Researcher: The target is a Smoothievirus minor tail protein, possibly one domain of it: MAHEEPTPEQLRAVYQAVQVWLDNLETVLQTFIAMGLLSQVETIANLHGSLENAIDNAMAGAGE

The starting binder is an antibody Fv: VH: EVQLVQSGAEVKKPGASVKVSCKASGYIFRNYPMHWVRQAPGQGLEWIGYINPKNGDTTYRRKFQGRVTMTADTSTSTVYMELSSLRSEDTAVYYCARPMRRDPESSRFAYWGQGTLVTVSS VL: DVQVTQSPSSLSASVGDRVTITCRSSQSLLGRYGVYALSWYLHKPGKAPQLLIYEADIRASGVPDRFSGSGSGTDFTLTISSLQPEDFATYYCQQGLDGTFTFGQGTKVEIK

A model of the two together, with the target as the first chain:
């Protein structure tokens, strides 16, 4: 079966949606830091970074 | 609240060096690169380079290669930019800036220090 | 070695006017994902620069709706739909495609 490629418009839409999620996660992290919840901050920050990398890899694969 | 607080103004003579500090708070310091941007009087903004505090990796604009050194102290969440062999044209306000995202190639500088005036005069 | 050039270098306008500033790059700023590595900043004397627009057309958080970005390839535009007294400032475009970052020379917007 042929691999279906997303359109540039589809890629931009996903990219924009991802930016909203990353903004929300950043807000959560900044809030936890302000509250002094440092052990929770480390775990969530690692997951945030892992999610960002996984999305970037999936988006690069989809756009090729 | 993300804050970038820079060291105070400096007056230097030509040929000297200056070291400007930028203390970060409100985020995980090691996760974001720190950039430096300057503005000379009557001039536009000029990007100098960045440091990745996680591993100390730096990238400098070619114009500054050999004269600029950036370092990071993760224990104090502080980045330093040292500019050597100062000339009168290095008179400028120097800003530290953190990008919106963790990717060091991100060009979206969402957070800025208050600026540090460096004056180079005979 | 990507260069960006703004036009005009300065302009005067009245409150309520539509203001348009252009930025042209020496090569396409098309990045991965179909987005352009082009940002716009506002800078007032004595203050730190403020991010207005990133990826050519995405408004940064807290930036008023009167600011919008558009463009593609090498030609980009910042539009202020109804100029306000607080909008007098110098505006900069900035490219981020080549791993080094270059600002345009700036556009000074003066209120009549």
């Amino acid at each position: 079966m042929a691999h279906e490629e997303p359109t540039p418009e589809q890629l931009r839409a996903v990219y924009q949606a991802v930016q909203v999620w990353l903004d929300n996660l950043e807000t959560v992290l900044q809030t936890f830091i302000a509250m002094g919840l440092l052990s929770q901050v480390e775990t969530i920050a690692n997951l945030h970074g892992s999610l960002e990398n996984a999305i970037d890899n999936a988006m690069a694969g989809a756009g090729e | 609240e993300v804050q970038l607080v820079q060291s105070g103004a400096e007056v230097k003579k030509p040929g000297a060096s200056v070291k400007v500090s930028c203390k970060a708070s409100g985020y995980i310091f090691r996760n974001y690169p720190m950039h430096w941007v300057r503005q000379a009087p009557g001039q536009g903004l000029e990007w100098i380079g960045y440091i990745n505090p996680k591993n100390g990796d730096t990238t400098y604009r070619r114009k500054f290669q050999g004269r600029v050194t950036m370092t990071a102290d993760t224990s104090t969440s502080t980045v330093y930019m040292e500019l050597s062999s100062l000339r009168s044209e290095d008179t400028a306000v120097y800003y530290c800036a953190r990008p919106m995202r963790r990717d060091p190639e991100s060009s979206r500088f969402a957070y800025w220090g208050q600026g540090t005036l460096v004056t180079v005069s005979s | 070695d990507v260069q960006v050039t703004q036009s005009p270098s300065s302009l005067s306008a009245s409150v309520g006017d539509r203001v348009t500033i252009t930025c042209r790059s020496s090569q396409s700023l098309l990045g991965r994902y179909g987005v352009y590595a082009l940002s716009w900043y506002l800078h007032k004397p004595g203050k730190a620069p403020q991010l207005l627009i990133y990826e050519a057309d995405i408004r940064a958080s807290g930036v008023p709706d009167r600011f919008s970005g558009s463009g593609s390839g090498t030609d980009f535009t910042l539009t202020i739909s109804s100029l306000q007294p607080e909008d007098f400032a110098t505006y900069y475009c900035q490219q981020g495609l080549d791993g080094t970052f270059t600002f345009g020379q700036g556009t000074k917007v003066e209120i009549k």

Where do they meet?

Modeller: Every complex here is modelled, and every binding outcome is a prediction rather than a measurement. The site is helical, with acidic Asp23, Glu26, Glu52 and Asp56, and nonpolar patches around Tyr15 and Val41. Binder residues carry VH or VL, numbered sequentially along each chain; unprefixed residues are the target's.

Researcher: The first trial is VH N55D+R102Q+D103N. In CDR-H3, VH Arg102 hydrogen-bonds to His48 and the Ala45 backbone, and VH Asp103 grazes Glu52. VH Asn55 in CDR-H2 has no stable contact. Does this variant bind worse than the start?

Modeller: No, it is predicted to be better, and becomes the running best. VH Gln102 and VH Asn103 both hydrogen-bond to Glu52 through their backbones. Removing a negative charge beside Glu52 may help, though no mutation is isolated.

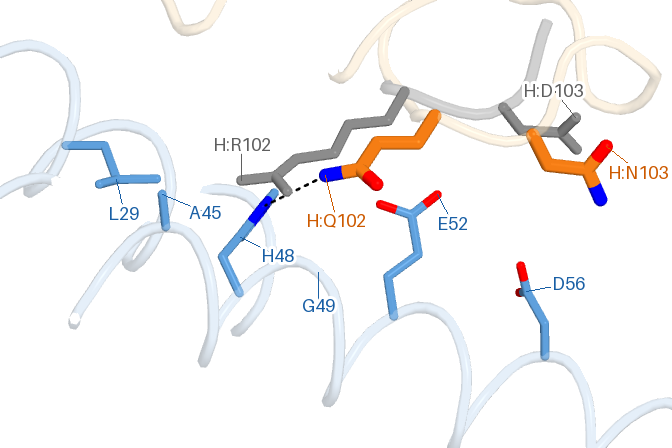
VH R102Q+D103N near Ala45, His48 and Glu52, with old side chains gray, new ones orange and target residues blue. Throughout, dashed lines are the polar contacts of just the one model drawn; only those that persist from model to model count as bonds in the text.

Researcher: VH Tyr32 in CDR-H1 hydrogen-bonds to Glu26. Can VH Y32R be regarded as beneficial?

Modeller: No, it is predicted to be inconsequential, and is not kept. Arginine forms a salt bridge with Glu26, perhaps trading one polar contact for another of similar worth.

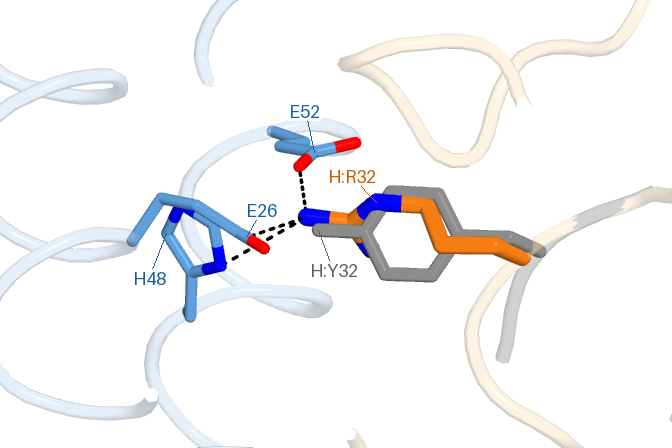
VH Y32R with Glu26, His48 and Glu52.

Researcher: VH Tyr111 in CDR-H3 hydrogen-bonds to Gln30, and VL Arg32 in CDR-L1 brushes Ala60 and Gly63. Which direction does binding move with VH Y111R + VL R32K?

Modeller: Predicted binding stays flat, so neither is kept. VH Arg111 only skims Gln30, and VL Lys32 skims Ala60, suggesting both positions are peripheral.

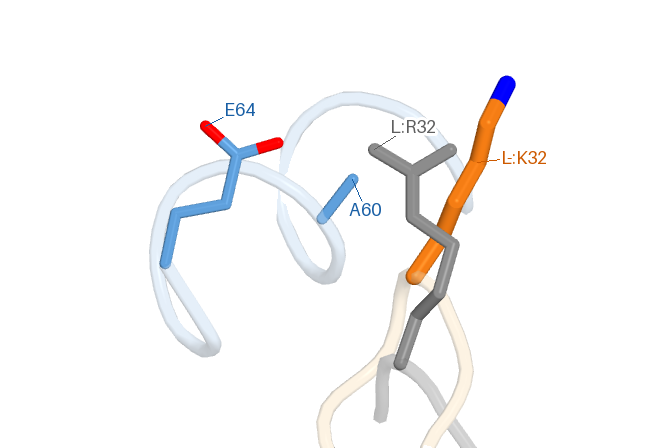
VL R32K with Ala60 and Glu64.

Researcher: VH Ile28 in CDR-H1 lightly touches Ile33, Val41 and Ala45. Does VH I28V outperform the running best?

Modeller: Yes, in the predictions, and it is carried forward. Valine packs against Ala45, VH Asn31 gains a hydrogen bond to the Ala45 backbone, and VL Tyr33 engages Asp56. The smaller side chain may let the loop settle closer.

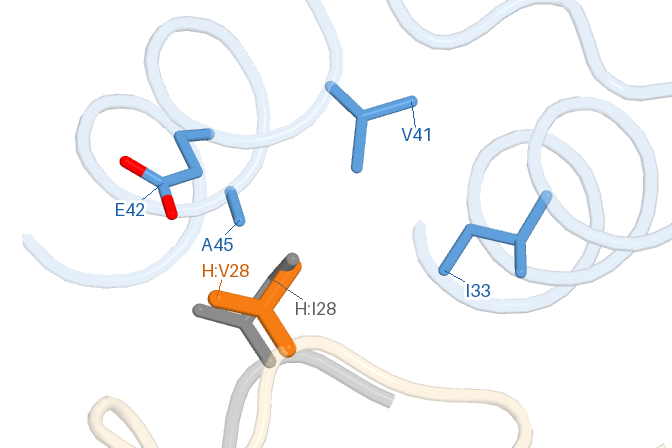
VH I28V with Ile33, Val41 and Ala45.

Researcher: VH Gly26 in CDR-H1 grazes Gln30 and Ile33. What happens if VH G26A is introduced?

Modeller: Computed binding stays put, as does the running best. Alanine makes the same faint contacts, apparently adding little, and VH Asn31 loses its bond to Ala45.

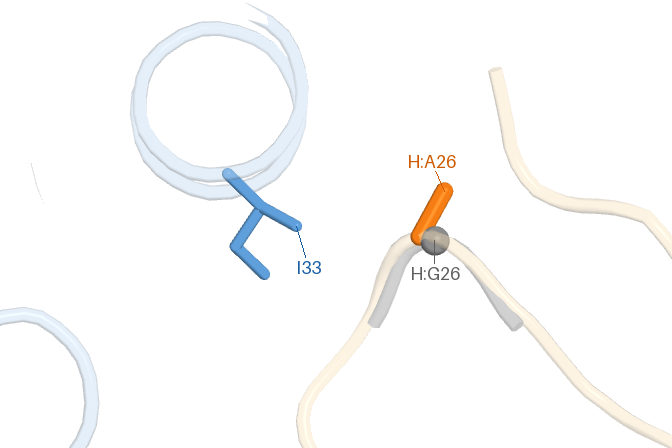
VH G26A beside Ile33.

Researcher: VH Val28 rests on Ala45, VH Asn31 in CDR-H1 bonds to Ala45 and Asn46, and VL Ile58 in CDR-L2 lies against Gln16. Suppose VH V28I+N31F + VL I58E were present. Would the binder be poorer?

Modeller: No, it is predicted to be about as good, and is not kept. VH Ile28 shifts to Val41 and Glu42, VH Phe31 covers Glu42, Ala45 and Asn46, and VL Glu58 hardly reaches Gln16. New packing may offset the lost hydrogen bonds.

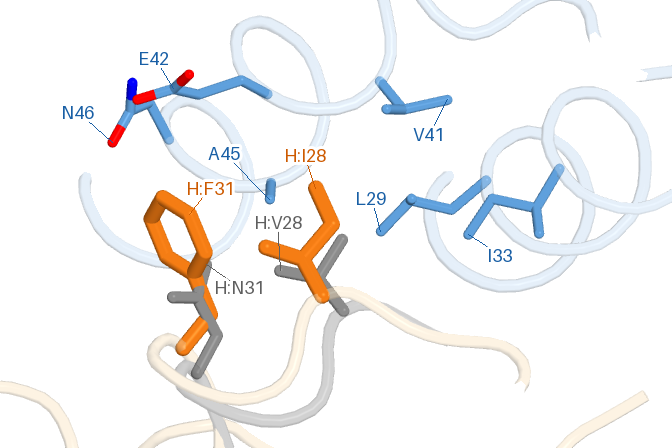
VH V28I+N31F with Val41, Glu42, Ala45 and Asn46.

Researcher: VH Arg101 in CDR-H3 forms a salt bridge with Asp23, hydrogen-bonds to Gln19, and lies against Leu22 and Glu52. The backbone of VL Gly34 in CDR-L1 bonds to Arg12. Is VH V28I+N31L+R101G + VL G34Y, which also alters the CDR-H1 pair on Ala45, worse than the running best?

Modeller: Yes, it is predicted to be far worse, and is dropped. No reliable pose emerges, so new contacts cannot explain it. Losing the arginine's network is a plausible cause.

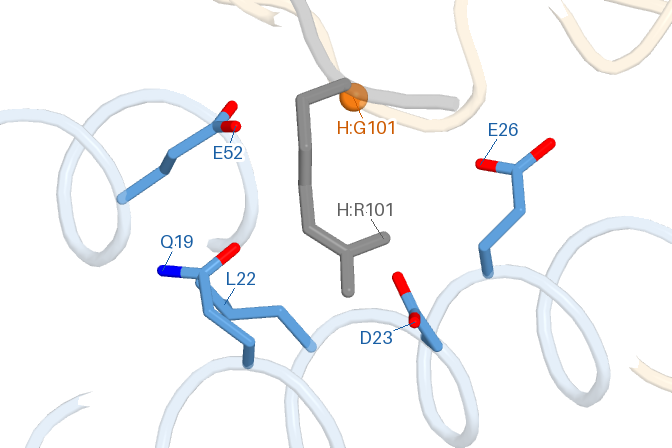
VH R101G with Gln19, Leu22 and Asp23.

Researcher: VH Asn31 bonds to Ala45 and Asn46, and VH Met100 in CDR-H3 brushes Asp23 and Glu26. VL Tyr33 in CDR-L1 contacts Tyr15, Asp56, Met59 and Ala60. Is VH N31M+M100R + VL Y33M beneficial?

Modeller: No, it is predicted to be detrimental, and is dropped. VH Arg100 gains a salt bridge to Asp23, but VH Met31 offers only packing, and VL Met33 loses Tyr15 and Ala60. Those losses may outweigh the new charge pair.

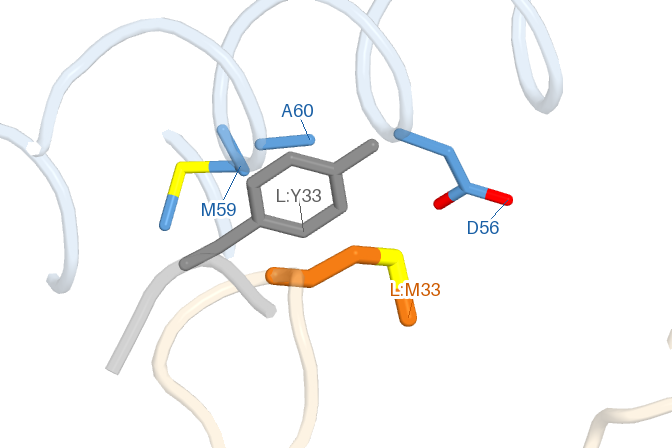
VL Y33M with Asp56, Met59 and Ala60, the old binder laid onto the new pose.

Researcher: VH Gly26 and VH Met100 make only glancing contacts, VH Glu105 in CDR-H3 has no stable partner, and VL Gly34 bonds to Arg12. Which way does binding move with VH G26A+M100I+E105S + VL G34Y?

Modeller: Upward in the predictions, giving a new running best. VL Tyr34 keeps the backbone bond and adds packing on Pro8 and Leu11. VH Ile100 packs against Glu26, and VH Arg108 gains a salt bridge to Asp23. VH Ala26, neutral alone earlier, just grazes Ile33, and VH Ser105 stays free. The added contacts probably help, though the credit cannot be divided.

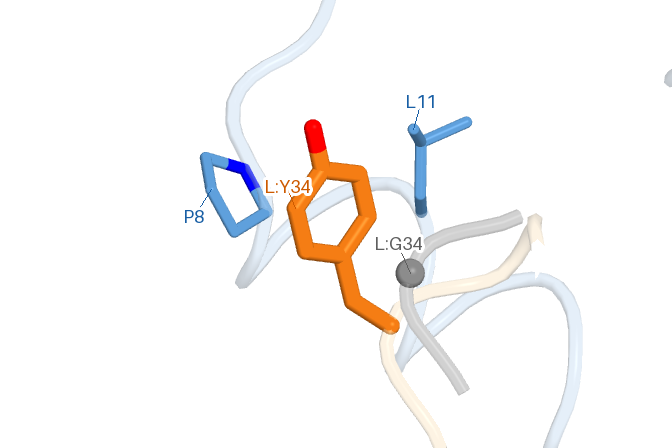
VL G34Y with Pro8 and Leu11.

Researcher: VH Gln102 now bonds to Ala45, His48 and Glu52, and VH Tyr27 in CDR-H1 skims Ile33. VL Val35 in CDR-L1 rests on Arg12 and Tyr15, while VL Asp57 in CDR-L2 is unengaged. Does VH Y27A+Q102Y + VL V35I+D57T outperform the running best?

Modeller: No, it is predicted to underperform by far, and is dropped. VH Tyr102 keeps only the backbone bond to Glu52, VL Ile35 loses Arg12, and the other two make faint contacts. Added bulk may unseat the loops.

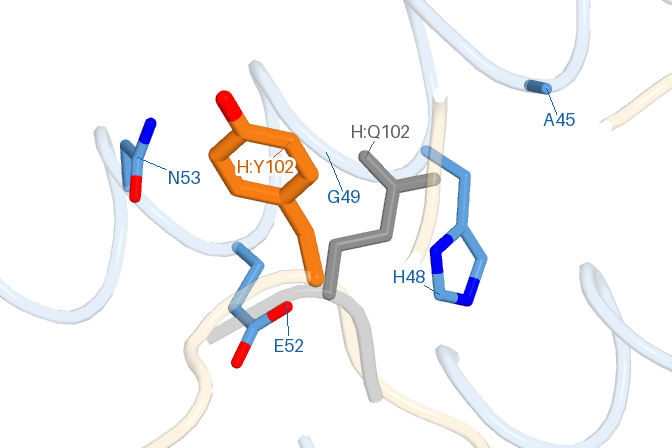
VH Q102Y with Ala45, His48 and Glu52.

Researcher: What happens if VH Q102H alone replaces that glutamine on Ala45, His48 and Glu52?

Modeller: Predicted binding decreases, so glutamine stays. Histidine packs along His48, Gly49 and Glu52 and bonds to Glu52, but loses the bonds to Ala45 and His48. CDR-H1 also sheds contacts. A rigid ring probably cannot reproduce the flexible amide's fit.

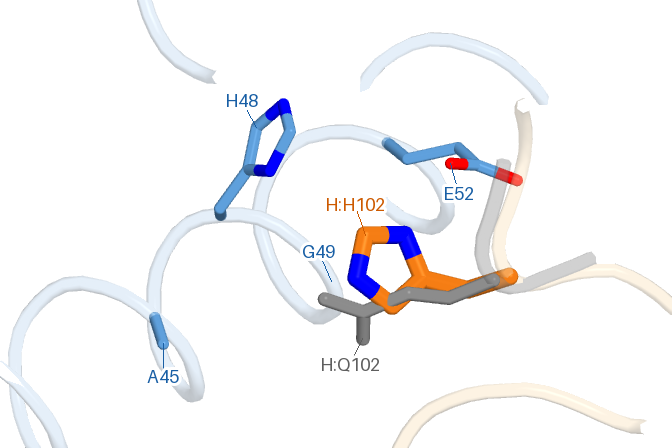
VH Q102H with His48, Gly49 and Glu52.

Researcher: Suppose VH V28I+Q102R restored the starting residues, replacing that same glutamine and the valine on Val41 and Ala45. Would the binder be poorer?

Modeller: Yes, far poorer by prediction, so neither is kept. VH Ile28 loses Ala45. VH Arg102 still bonds to Ala45 and Glu52 but not His48, and VH Asn31 loses its hydrogen bonds. The larger pair may crowd the area around Ala45.

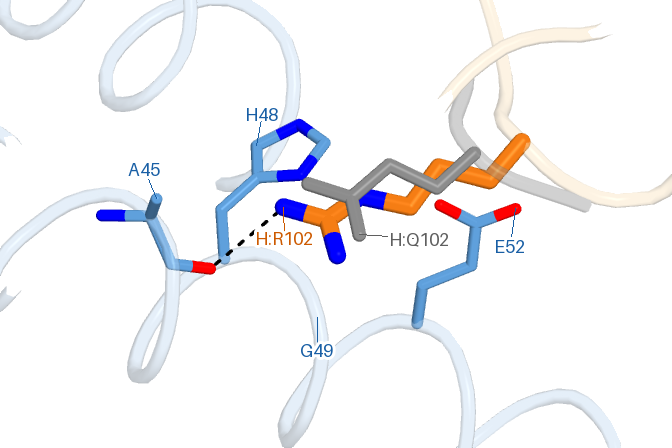
VH Q102R with Ala45, His48 and Glu52.

Researcher: VH Val28 sits on Val41 and Ala45, VH Arg101 holds Gln19 and Asp23, and VL Tyr33 lies against Tyr15 and Met59. Is VH V28M+R101T + VL Y33V worse than the running best?

Modeller: Yes, predicted binding is worse, and it is dropped. VH Met28 packs more widely. VH Thr101 reaches Leu22 and Glu52 but gives up Gln19 and Asp23, and VL Val33 loses Tyr15. The extra packing apparently cannot compensate.

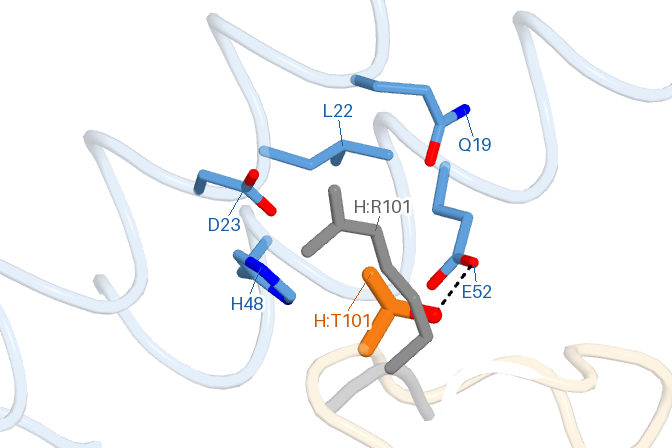
VH R101T with Gln19, Leu22, Asp23 and Glu52.

Researcher: VH Arg30 in CDR-H1 brushes Glu42, VH Ile100 rests on Glu26, VH Gln102 bonds to Ala45, His48 and Glu52, and VL Tyr33 contacts Tyr15 and Met59. Is VH R30N+I100Q+Q102N + VL Y33G beneficial?

Modeller: No, it is predicted to be strongly detrimental, and is dropped. VH Gln100 bonds to Asp23, but VH Asn30 is unengaged, VH Asn102 keeps only its backbone bond, and VL Gly33 merely grazes its patch. Shorter side chains probably leave gaps.

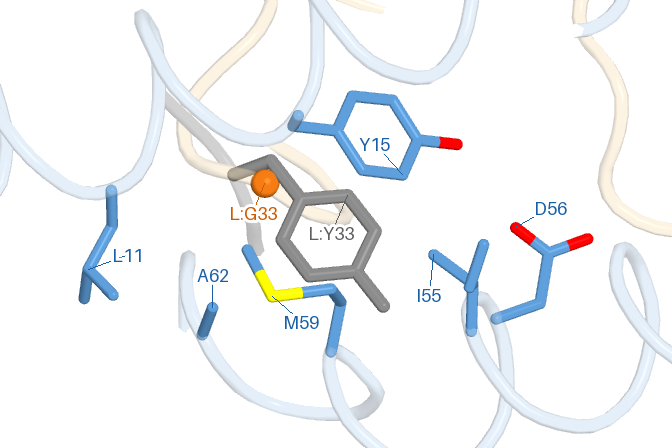
VL Y33G with Leu11, Tyr15 and Met59.

Researcher: VH Lys54 in CDR-H2 skims Asn46, VH Asn103 bonds to Glu52 and Asp56, and VL Tyr34 engages Pro8, Leu11 and Arg12. Where does binding go with VH K54L+N103H + VL Y34R?

Modeller: Downward in the predictions, so the running best stands. VH Leu54 has no lasting contact, VH His103 loses Asp56, and VL Arg34 retains only Pro8. Either of the last two losses could be responsible.

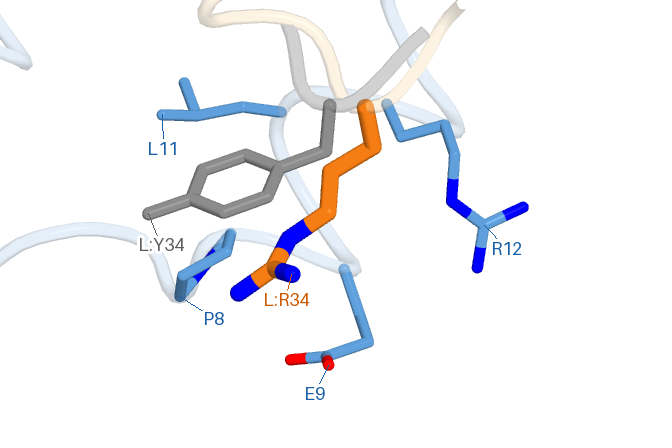
VL Y34R with Pro8, Leu11 and Arg12.

Researcher: VH Ala26 grazes Ile33, VH Asn31 bonds to Ala45 and Asn46, VH Ile100 meets Glu26, and VL Tyr33 meets Tyr15 and Met59. Does VH A26F+N31E+I100N + VL Y33R outperform the running best?

Modeller: No, it is expected to underperform, and is dropped. VH Phe26 reaches Ala34 and VH Asn100 bonds to Asp23, but VH Glu31 disengages and VL Arg33 moves to Ala62. Charged replacements seem poorly suited to those two spots.

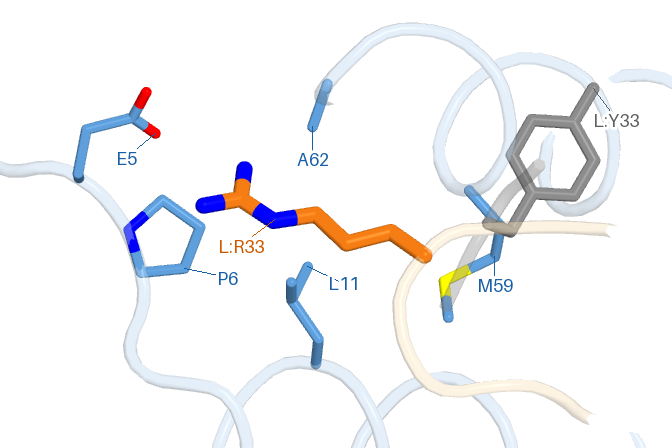
VL Y33R with Leu11, Met59 and Ala62, the old binder laid onto the new pose.

Researcher: VH Arg101 pairs with Asp23, and VL Glu55 in CDR-L2 hydrogen-bonds to Tyr15. What happens with VH R101D + VL E55Q?

Modeller: Predicted binding decreases sharply, and neither is kept. VH Asp101 loses the arginine's network and puts a negative charge near Glu52, which likely repels it. VL Gln55 switches from Tyr15 to Gln16, which may also contribute.

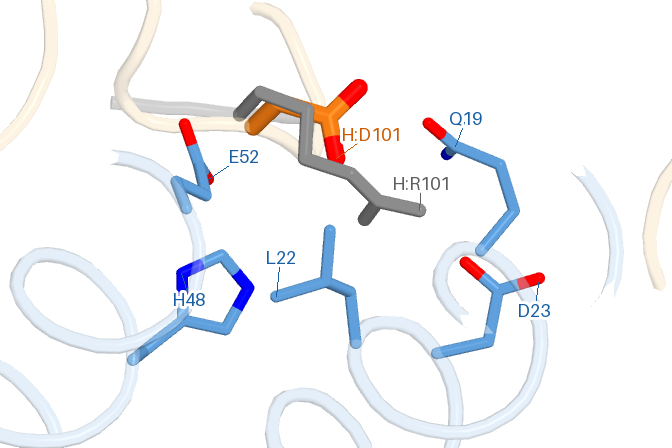
VH R101D with Gln19, Asp23 and Glu52.

Researcher: VH Asn52 in CDR-H2 has no stable contact, and VH Tyr111 bonds to Gln30. Suppose VH N52Q+Y111S were present. Would the binder be poorer?

Modeller: No, it is predicted to be better, and both are kept. Neither new residue holds the target, while VH Gln102 swaps its His48 hydrogen bond for one to the Gly49 backbone. The contacts do not explain the gain.

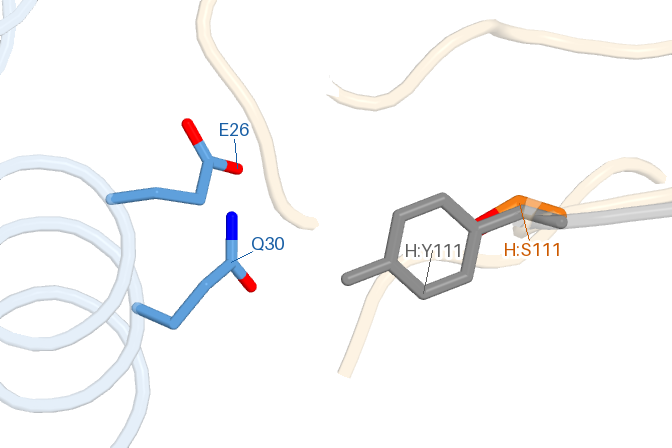
VH Y111S with Glu26 and Gln30.

Researcher: Which design is best overall?

Modeller: That one, carrying VH G26A+I28V+N52Q+N55D+M100I+R102Q+D103N+E105S+Y111S + VL G34Y. It is predicted to bind far better than the start, with moderate confidence in the interface.

Its sequence is: VH: EVQLVQSGAEVKKPGASVKVSCKASAYVFRNYPMHWVRQAPGQGLEWIGYIQPKDGDTTYRRKFQGRVTMTADTSTSTVYMELSSLRSEDTAVYYCARPIRQNPSSSRFASWGQGTLVTVSS VL: DVQVTQSPSSLSASVGDRVTITCRSSQSLLGRYYVYALSWYLHKPGKAPQLLIYEADIRASGVPDRFSGSGSGTDFTLTISSLQPEDFATYYCQQGLDGTFTFGQGTKVEIK

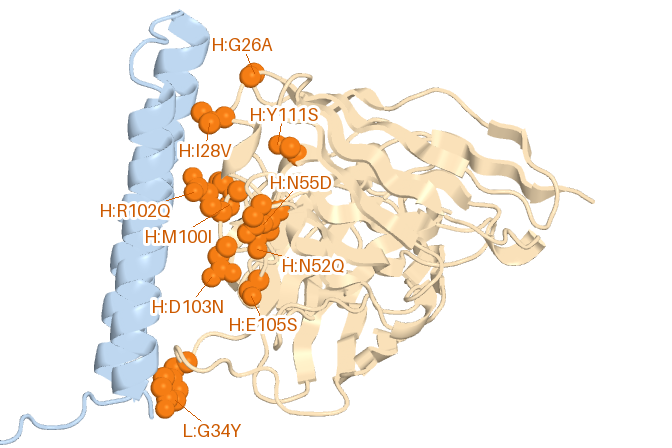
The final complex, with the target pale blue, the binder pale orange and side chains that differ from the start as orange spheres.

Researcher: What does this target want from a binder?

Modeller: The predictions favor a CDR-H3 that meets the acidic surface with arginines and neutral amides: VH Arg101 and VH Arg108 on Asp23, VH Arg98 on Glu26, and VH Gln102 and VH Asn103 along Ala45 to Asp56. VH Ile100 adds nonpolar packing. In CDR-H1, they favor compact VH Val28 on Val41 and Ala45, with hydrogen bonds from VH Asn31 and VH Tyr32. Aromatic VL Tyr33 and VL Tyr34 cover Tyr15, Met59, Pro8 and Leu11, while VL Val35 and VL Glu55 also hold Tyr15.

Single mutations directly support VH Val28 and VH Gln102; the other preferences rest on contacts and combined mutations. On that evidence, the predictions argue against rings or a different length at VH position 102, polar replacements for VH Ile100, removing either of those VL tyrosines, and short or acidic residues in place of VH Arg101.